Designing a minibinder for an acyl-CoA dehydrogenase family protein

The target is an acyl-CoA dehydrogenase family protein from Actinomycetes, possibly just one domain of it.

Target sequence: TLRRAHVALAAVQLGVTRGALAHATSYLSERRQFGRPLGTFQAVAHQLADCHIDIEAAGVTLWQAATRLDDADGADADPADHDPADLDRTALVAKWWATDAGQRVVHRVQHVHGGIGVDLDYPVHRHYLWGKEIAGTLGGPGADLDRLGAVLAATEVTAS

Starting binder, 88 residues: MLSSREQELAVVKAPFYRKADRIEEVIEALAAGEADDPEESEYLLRELVSALKSDQRGLRRFYPDDIEEVEEEAEEVTEEYEEFWRSR

In silico complex, binder last:
């Protein structure tokens, strides 16, 4: 269904987002061991820490949407307890926050890499492009869900 | 104890208010001449305001009856941001 497509794409986008942030955070921890100025490291760390607020909000809205959809599909579900418009809204909220947070976090990670002049192995531009591709796919037919699963699998291999 | 609805609202509003606080902090540091890297701080300020407006649009779209304080804060932050640039 369209609701489940929104939740699935939100999950993929959030996974991509978490991977990008985790990779950048880990790399900055390793760089501190090479005597980088503390003030520069702290300013970058603060910018990345702000990203966690967006990710947490996206994660909670995603979990809420998935739970509400599962409850509504349950064998003992009472239709009076599951307003279709509210189910639509909760799925769209999860999609919106995951997409918006994902694009911002990946953009921030890319900026931080350029600003500190560090050549990282992690291909942050792929996360930015995947974020745009995911957003475009949600505007298209729902038949692309299998392809979005392949994107997530490729992202997890790249991010590890 | 917050209800489920109140907890949901707190979660989706938190990024907005965090960004509003960050905007004020960056403006204050720039105005005091205390920014470690003023050019980076000015870039961050523009990005934060853009992100705050994006959060505002999402909140307005999905929670239109619950965001009067968000709308008021957005107006105050926007005016402070515009005044900062006028004074430069």
């Amino acid at each position: 269904t369209l609701r489940r497509a929104h939740v699935a794409l939100a999950a993929v986008q959030l996974g991509v987002t978490r991977g990008a942030l985790a990779h950048a955070t880990s790399y900055l921890s390793e760089r501190r061991q090479f005597g980088r100025p503390l003030g520069t490291f702290q300013a970058v760390a603060h910018q990345l820490a702000d990203c966690h607020i967006d990710i947490e909000a996206a994660g909670v809205t995603l979990w809420q949407a998935a739970t509400r959809l599962d409850d509504a599909d349950g064998a003992d579900a009472d239709p009076a307890d599951h307003d279709p418009a509210d189910l639509d809204r909760t799925a769209l909220v999860a999609k919106w926050w995951a997409t918006d947070a994902g694009q911002r976090v990946v953009h921030r990670v890319q900026h931080v890499h350029g600003g500190i002049g560090v050549d990282l192995d992690y291909p942050v531009h792929r996360h930015y492009l995947w974020g745009k591709e995911i957003a475009g796919t949600l505007g298209g037919p729902g038949a692309d869900l299998d392809r979005l699963g392949a994107v997530l699998a490729a992202t997890e291999v790249t991010a590890s | 104890m917050l209800s489920s609805r109140e907890q949901e609202l707190a979660v989706v509003k938190a990024p907005f208010y965090r960004k509003a606080d960050r905007i004020e902090e960056v403006i204050e540091a720039l105005a005091a001449g205390e920014a470690d890297d003023p050019e980076e701080s000015e870039y961050l300020l523009r990005e934060l305001v853009s992100a705050l407006k994006s959060d505002q649009r999402g909140l307005r779209r999905f929670y239109p009856d619950d965001i009067e304080e968000v709308e008021e804060e957005a107006e105050e932050v926007t005016e402070e941001y515009e005044e900062f640039w006028r004074s430069r």

The site is mostly helical. It includes a polar stretch around H46, Q47 and D50, a hydrophobic patch around V93, W96 and W97, and loop residues R36 and F41. Every structure and binding outcome here is computed, and none has been tested experimentally.

Each candidate mutates the running best, initially the starting binder, and is compared with it.

1. Is L44Y/S50D predicted to give a stronger binder, a weaker binder, or no change? Result: Stronger. In binder helix 2, L44 rests only against the target's Q47. Tyrosine also reaches A43, H46 and D50, and hydrogen-bonds to D50. The binder's own position 50 makes no lasting contact either way, so the tyrosine is the likelier contributor, though it is not tested alone. Both mutations enter the running best.

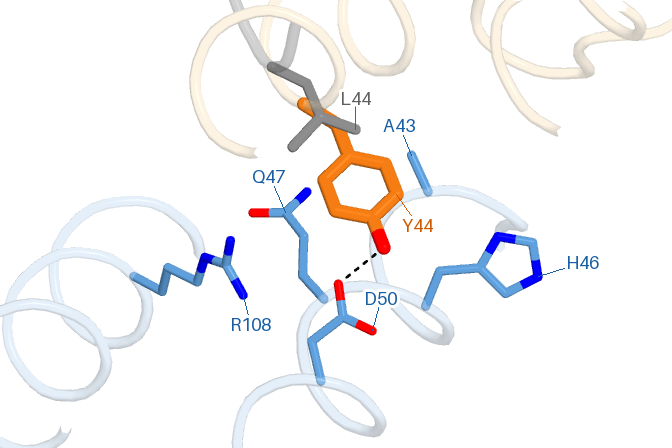
L44Y with target residues A43, H46, Q47, D50 and R108; in close-ups, the old side chain is gray, the new one orange and the target's residues blue. Here and below, any dashes link polar atoms that lie close in one sampled model; a bond that most other predictions lack is treated as absent in the text.

2. True or false: R22Y/R61F would impair recognition of the target? Result: True, predicted recognition suffers greatly. In helix 1, position 22 trades the target's H46 for A49 and D50, while F61 in helix 2 reaches the target's L145, L148 and G149. The binder's Y44 loses its hydrogen bond to target D50, which may outweigh the added hydrophobic contact. Neither mutation is kept.

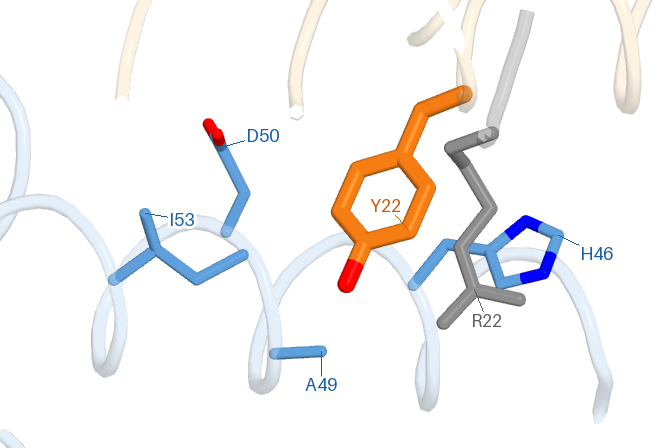
R22Y beside the target's H46, A49, D50 and I53.

3. What does S4T/R18Q do to modelled binding? Result: It enhances it. In helix 1, S4 makes a backbone hydrogen bond with the target's R68, whereas T4, with its extra methyl group, nestles against that residue. Q18 keeps the arginine's contact with target I53 and adds a hydrogen bond to D50, which its amide is well suited to donate. Either could help, and both are carried forward.

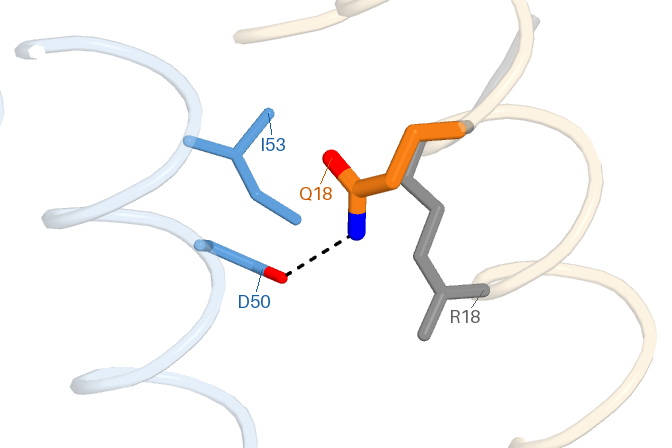
R18Q with the target's D50 and I53.

4. Where does T4S/Y44L belong: stronger, weaker or unchanged? Result: Much weaker, by prediction. S4 has no stable contact with the target's R68, and L44 keeps Q47 but gives up A43, H46 and D50. Undoing both earlier mutations together supports their combined value without dividing the credit. The running best keeps T4 and Y44.

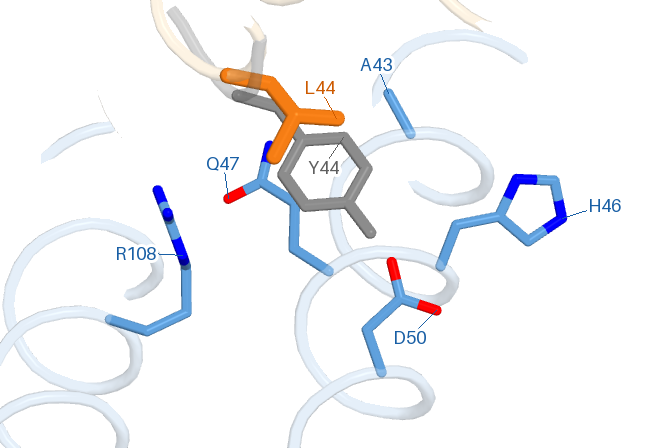
Y44L near target residues A43, H46, Q47, D50 and R108.

5. Would E8Q/Y43E impair recognition? Result: Yes, severely, in the prediction. Beforehand, the binder's E8 forms a salt bridge with target R89 and a hydrogen bond with T90, while its Y43 hydrogen-bonds to H107 and leans on H111. The candidate cannot be placed reliably on the target, so there are no new contacts to explain the loss. It is discarded.

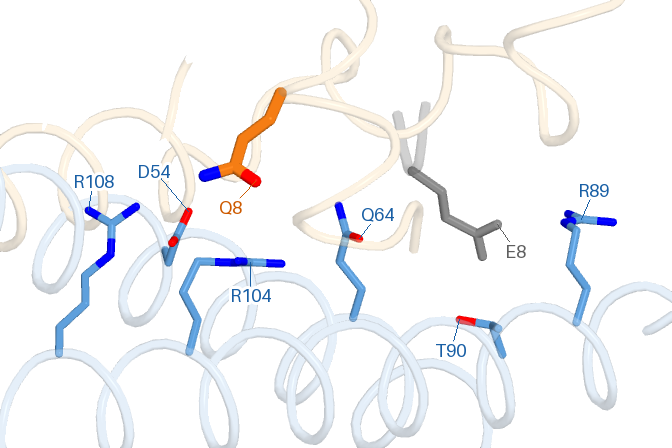
E8Q, with the variant laid onto the earlier design's pose, and target residues D54, Q64, R89, T90, R104 and R108.

6. How does E40T/S54D affect binding? Result: It is predicted to impair it. The binder's E40 hydrogen-bonds to the target's Q47 and H111, but the shorter threonine touches only A43. Further along helix 2, aspartate at position 54 gains a salt bridge to target R104 but replaces a hydrogen bond to D100 with a like-charge encounter. Lost reach and repulsion could both contribute, and the pair is dropped.

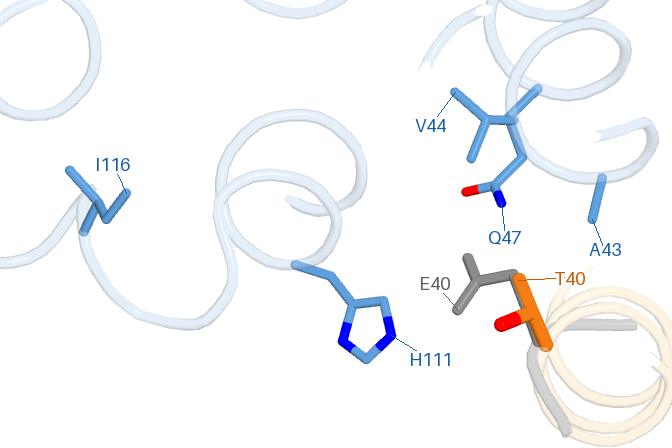
E40T with the target's A43, V44, Q47, H111 and I116.

7. Does V12I/L48N make a stronger binder, a weaker one, or no difference? Result: A weaker one is predicted. I12 adds the target's V93 to the valine's contact with W97, and N48 hydrogen-bonds to target R108, which leucine only grazes. Elsewhere, however, the binder's Q18 and E40 lose hydrogen bonds to target D50 and Q47, respectively. The local gains may come at the expense of the wider fit. Neither mutation stays.

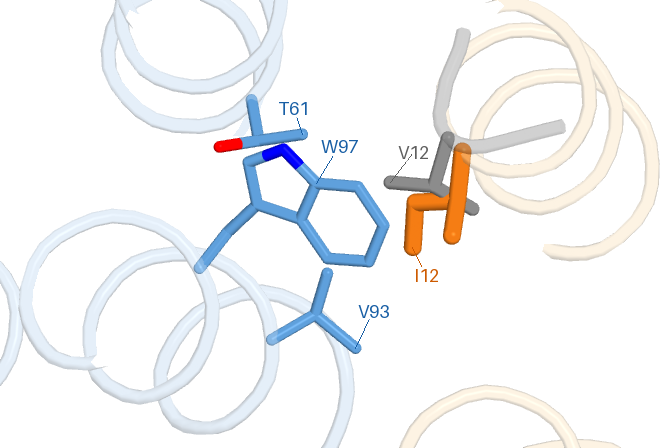
V12I beside target residues T61, V93 and W97.

8. Is it true that Y44H/A51L would impair recognition? Result: True, and the computed loss is large. Histidine preserves the hydrogen bond to the target's D50, but the smaller ring no longer lies against A43 or D50. L51 meets target R104, as alanine does. Perhaps the hydrogen bond needs tyrosine's broader surface alongside it, or perhaps leucine is too bulky. The running best stands.

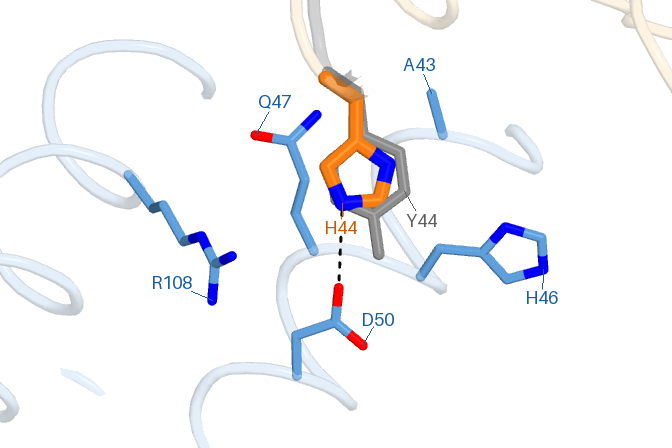
Y44H with the target's A43, H46, Q47, D50 and R108.

9. What happens to binding with D36W/Y63M? Result: Predicted binding falls sharply. Both positions lie in binder loops. D36 pairs with the target's R36, touches F41 and hydrogen-bonds to the backbone of Q42, while Y63 rests on target V93. Tryptophan cannot supply that salt bridge, but with no trustworthy placement for the candidate, the cause remains open. Both mutations are rejected.

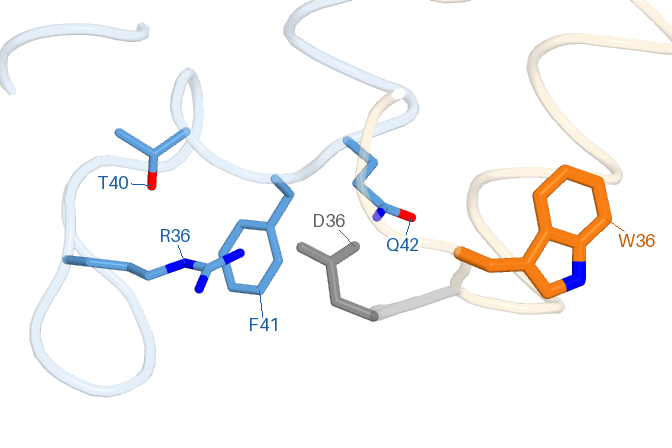
D36W, with the variant laid onto the earlier design's pose, near the target's R36, T40, F41 and Q42.

10. Stronger, weaker or unchanged: which fits A51S/G58N? Result: Weaker, according to the prediction. In helix 2, N58 lies against the target's W96 and W97, which glycine hardly reaches, and hydrogen-bonds to W96 and D100. Meanwhile S51 nearly loses alanine's contact with target R104, and the binder's Q18 loses its bond to target D50. Those losses may outweigh the gains. The pair is set aside.

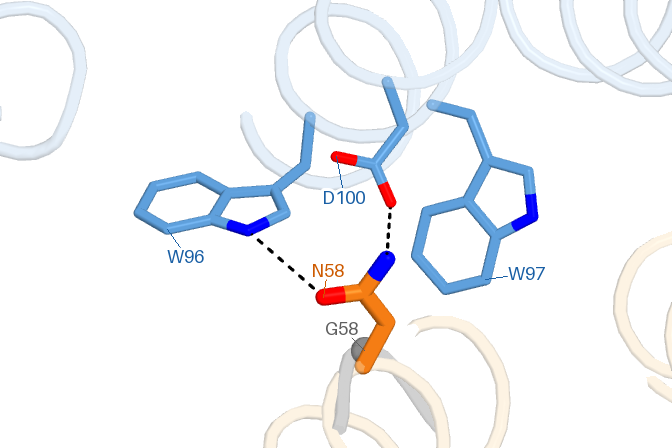
G58N with target residues W96, W97 and D100.

11. True or false: Y43N/S54Q would impair recognition? Result: True, modelled recognition declines. The short N43 holds neither of tyrosine's target partners, H107 and H111. Q54 touches the target's W96 but gives up serine's hydrogen bond to D100. Both replacements tried at position 54 lose that bond, hinting that a small hydroxyl suits it, though neither is tested alone. The running best is unchanged.

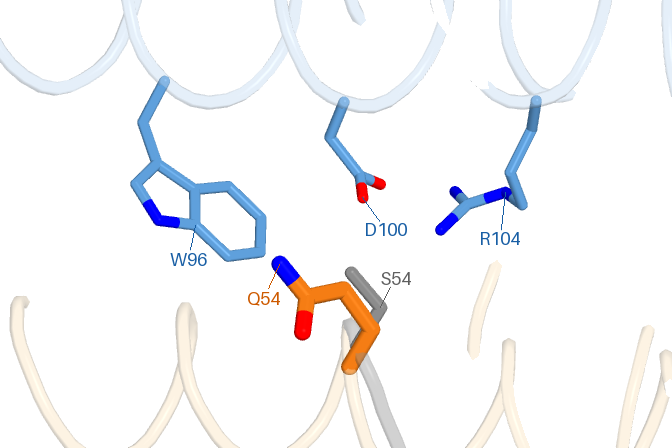
S54Q beside the target's W96, D100 and R104.

12. What does E8Q/R61G do to predicted binding? Result: It enhances it. Q8 gives up the salt bridge to target R89, but hydrogen-bonds to the backbone of T61 and T90 and fits against Q64 and V93. The binder's T4 and V11 gain contacts nearby, suggesting that helix 1 sits more snugly. G61 loses arginine's contact with target W96 and only brushes L145 and L148. E8Q also appears in candidate 5, so the loss there may stem from Y43E, or Q8 may need G61. Both mutations join the running best.

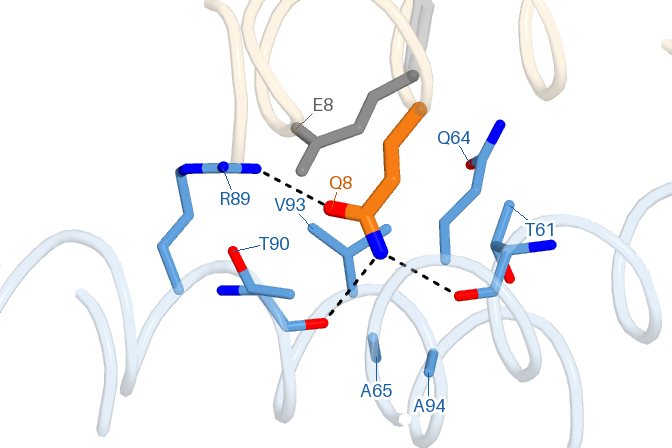
E8Q among the target's T61, Q64, A65, R89, T90, V93 and A94.

13. Would you class R5H/F62V as stronger, weaker or unchanged? Result: Far weaker, as modelled. The binder's F62 spans the target's L92, V93, W96, W97, L145 and L148, while valine reaches only V93. H5 removes a like-charge pairing with target R89 but also the contact itself, and the binder's T4 and Q8 lose some of their hold. Uncovering the hydrophobic patch is a plausible main cause. Neither mutation is kept.

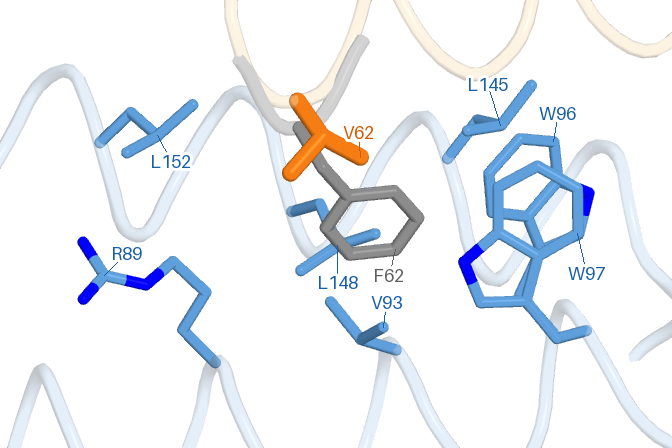
F62V with target residues R89, V93, W96, W97, L145, L148 and L152.

14. Would Q7N/V12T impair recognition? Result: Yes, predicted recognition drops steeply. In helix 1, Q7 only skims the target's Q64, while V12 sits against W97. Threonine would bring a hydroxyl to that hydrophobic contact, but the candidate's placement is too uncertain to confirm this explanation. It is discarded.

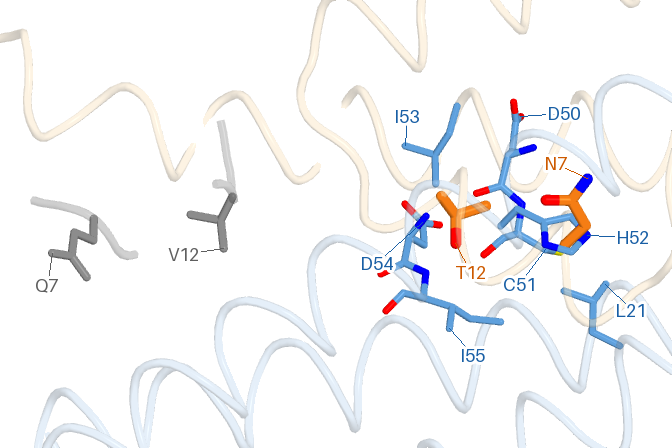
V12T and Q7N, with the variant laid onto the earlier design's pose, and the target's L21, D50, C51, H52, I53, D54 and I55.

15. How does Q18M/D55S affect binding? Result: Predicted binding stays about the same. M18 keeps contact with the target's I53 but cannot match glutamine's hydrogen bond to D50. S55, which just brushes target W97, sheds both aspartate's salt bridge to R104 and its like-charge neighbours on the target, D54 and D100. The effects may cancel, and the running best is retained.

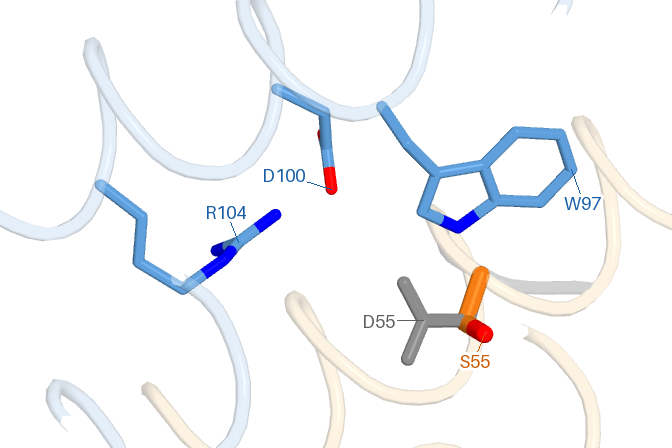
D55S near the target's W97, D100 and R104.

The overall best is candidate 12, carrying S4T/E8Q/R18Q/L44Y/S50D/R61G. It is predicted to bind far better than the starting design, with a confidently modelled interface.

Final sequence: MLSTREQQLAVVKAPFYQKADRIEEVIEALAAGEADDPEESEYYLRELVDALKSDQRGLRGFYPDDIEEVEEEAEEVTEEYEEFWRSR

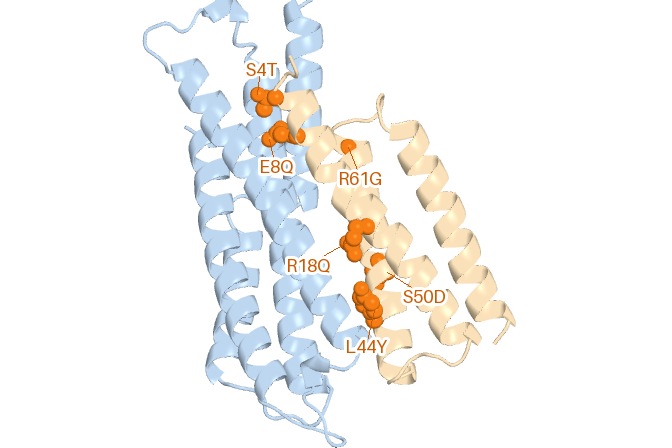
The whole final complex, with the target pale blue, the binder pale orange and side chains that differ from the start shown as orange spheres.

What does this target want from a binder? Because mutations come in pairs, preferences at single positions remain inferences. The predictions favor a large aromatic at binder position 62 to cover the patch around the target's W96 and W97, with valine at 12 against W97. They favor tyrosine at 44, for both broad contact and a hydrogen bond to target D50, and another at 43 against target H111.

Around these, the favored binder has T4 against target R68, Q8 bonding to the target's backbone (in combination with G61), and R22 pairing with target D50. Its acidic D36 meets target R36, its long E40 reaches Q47 and H111, and its small A51 and S54 face R104 and D100. Positions 18 and 55 appear more tolerant, at least when changed together.

The predictions argue against shrinking the aromatic anchors, making position 12 polar, or adding another acid beside the target's D100. They also discourage gaining local contacts at the cost of established hydrogen bonds elsewhere.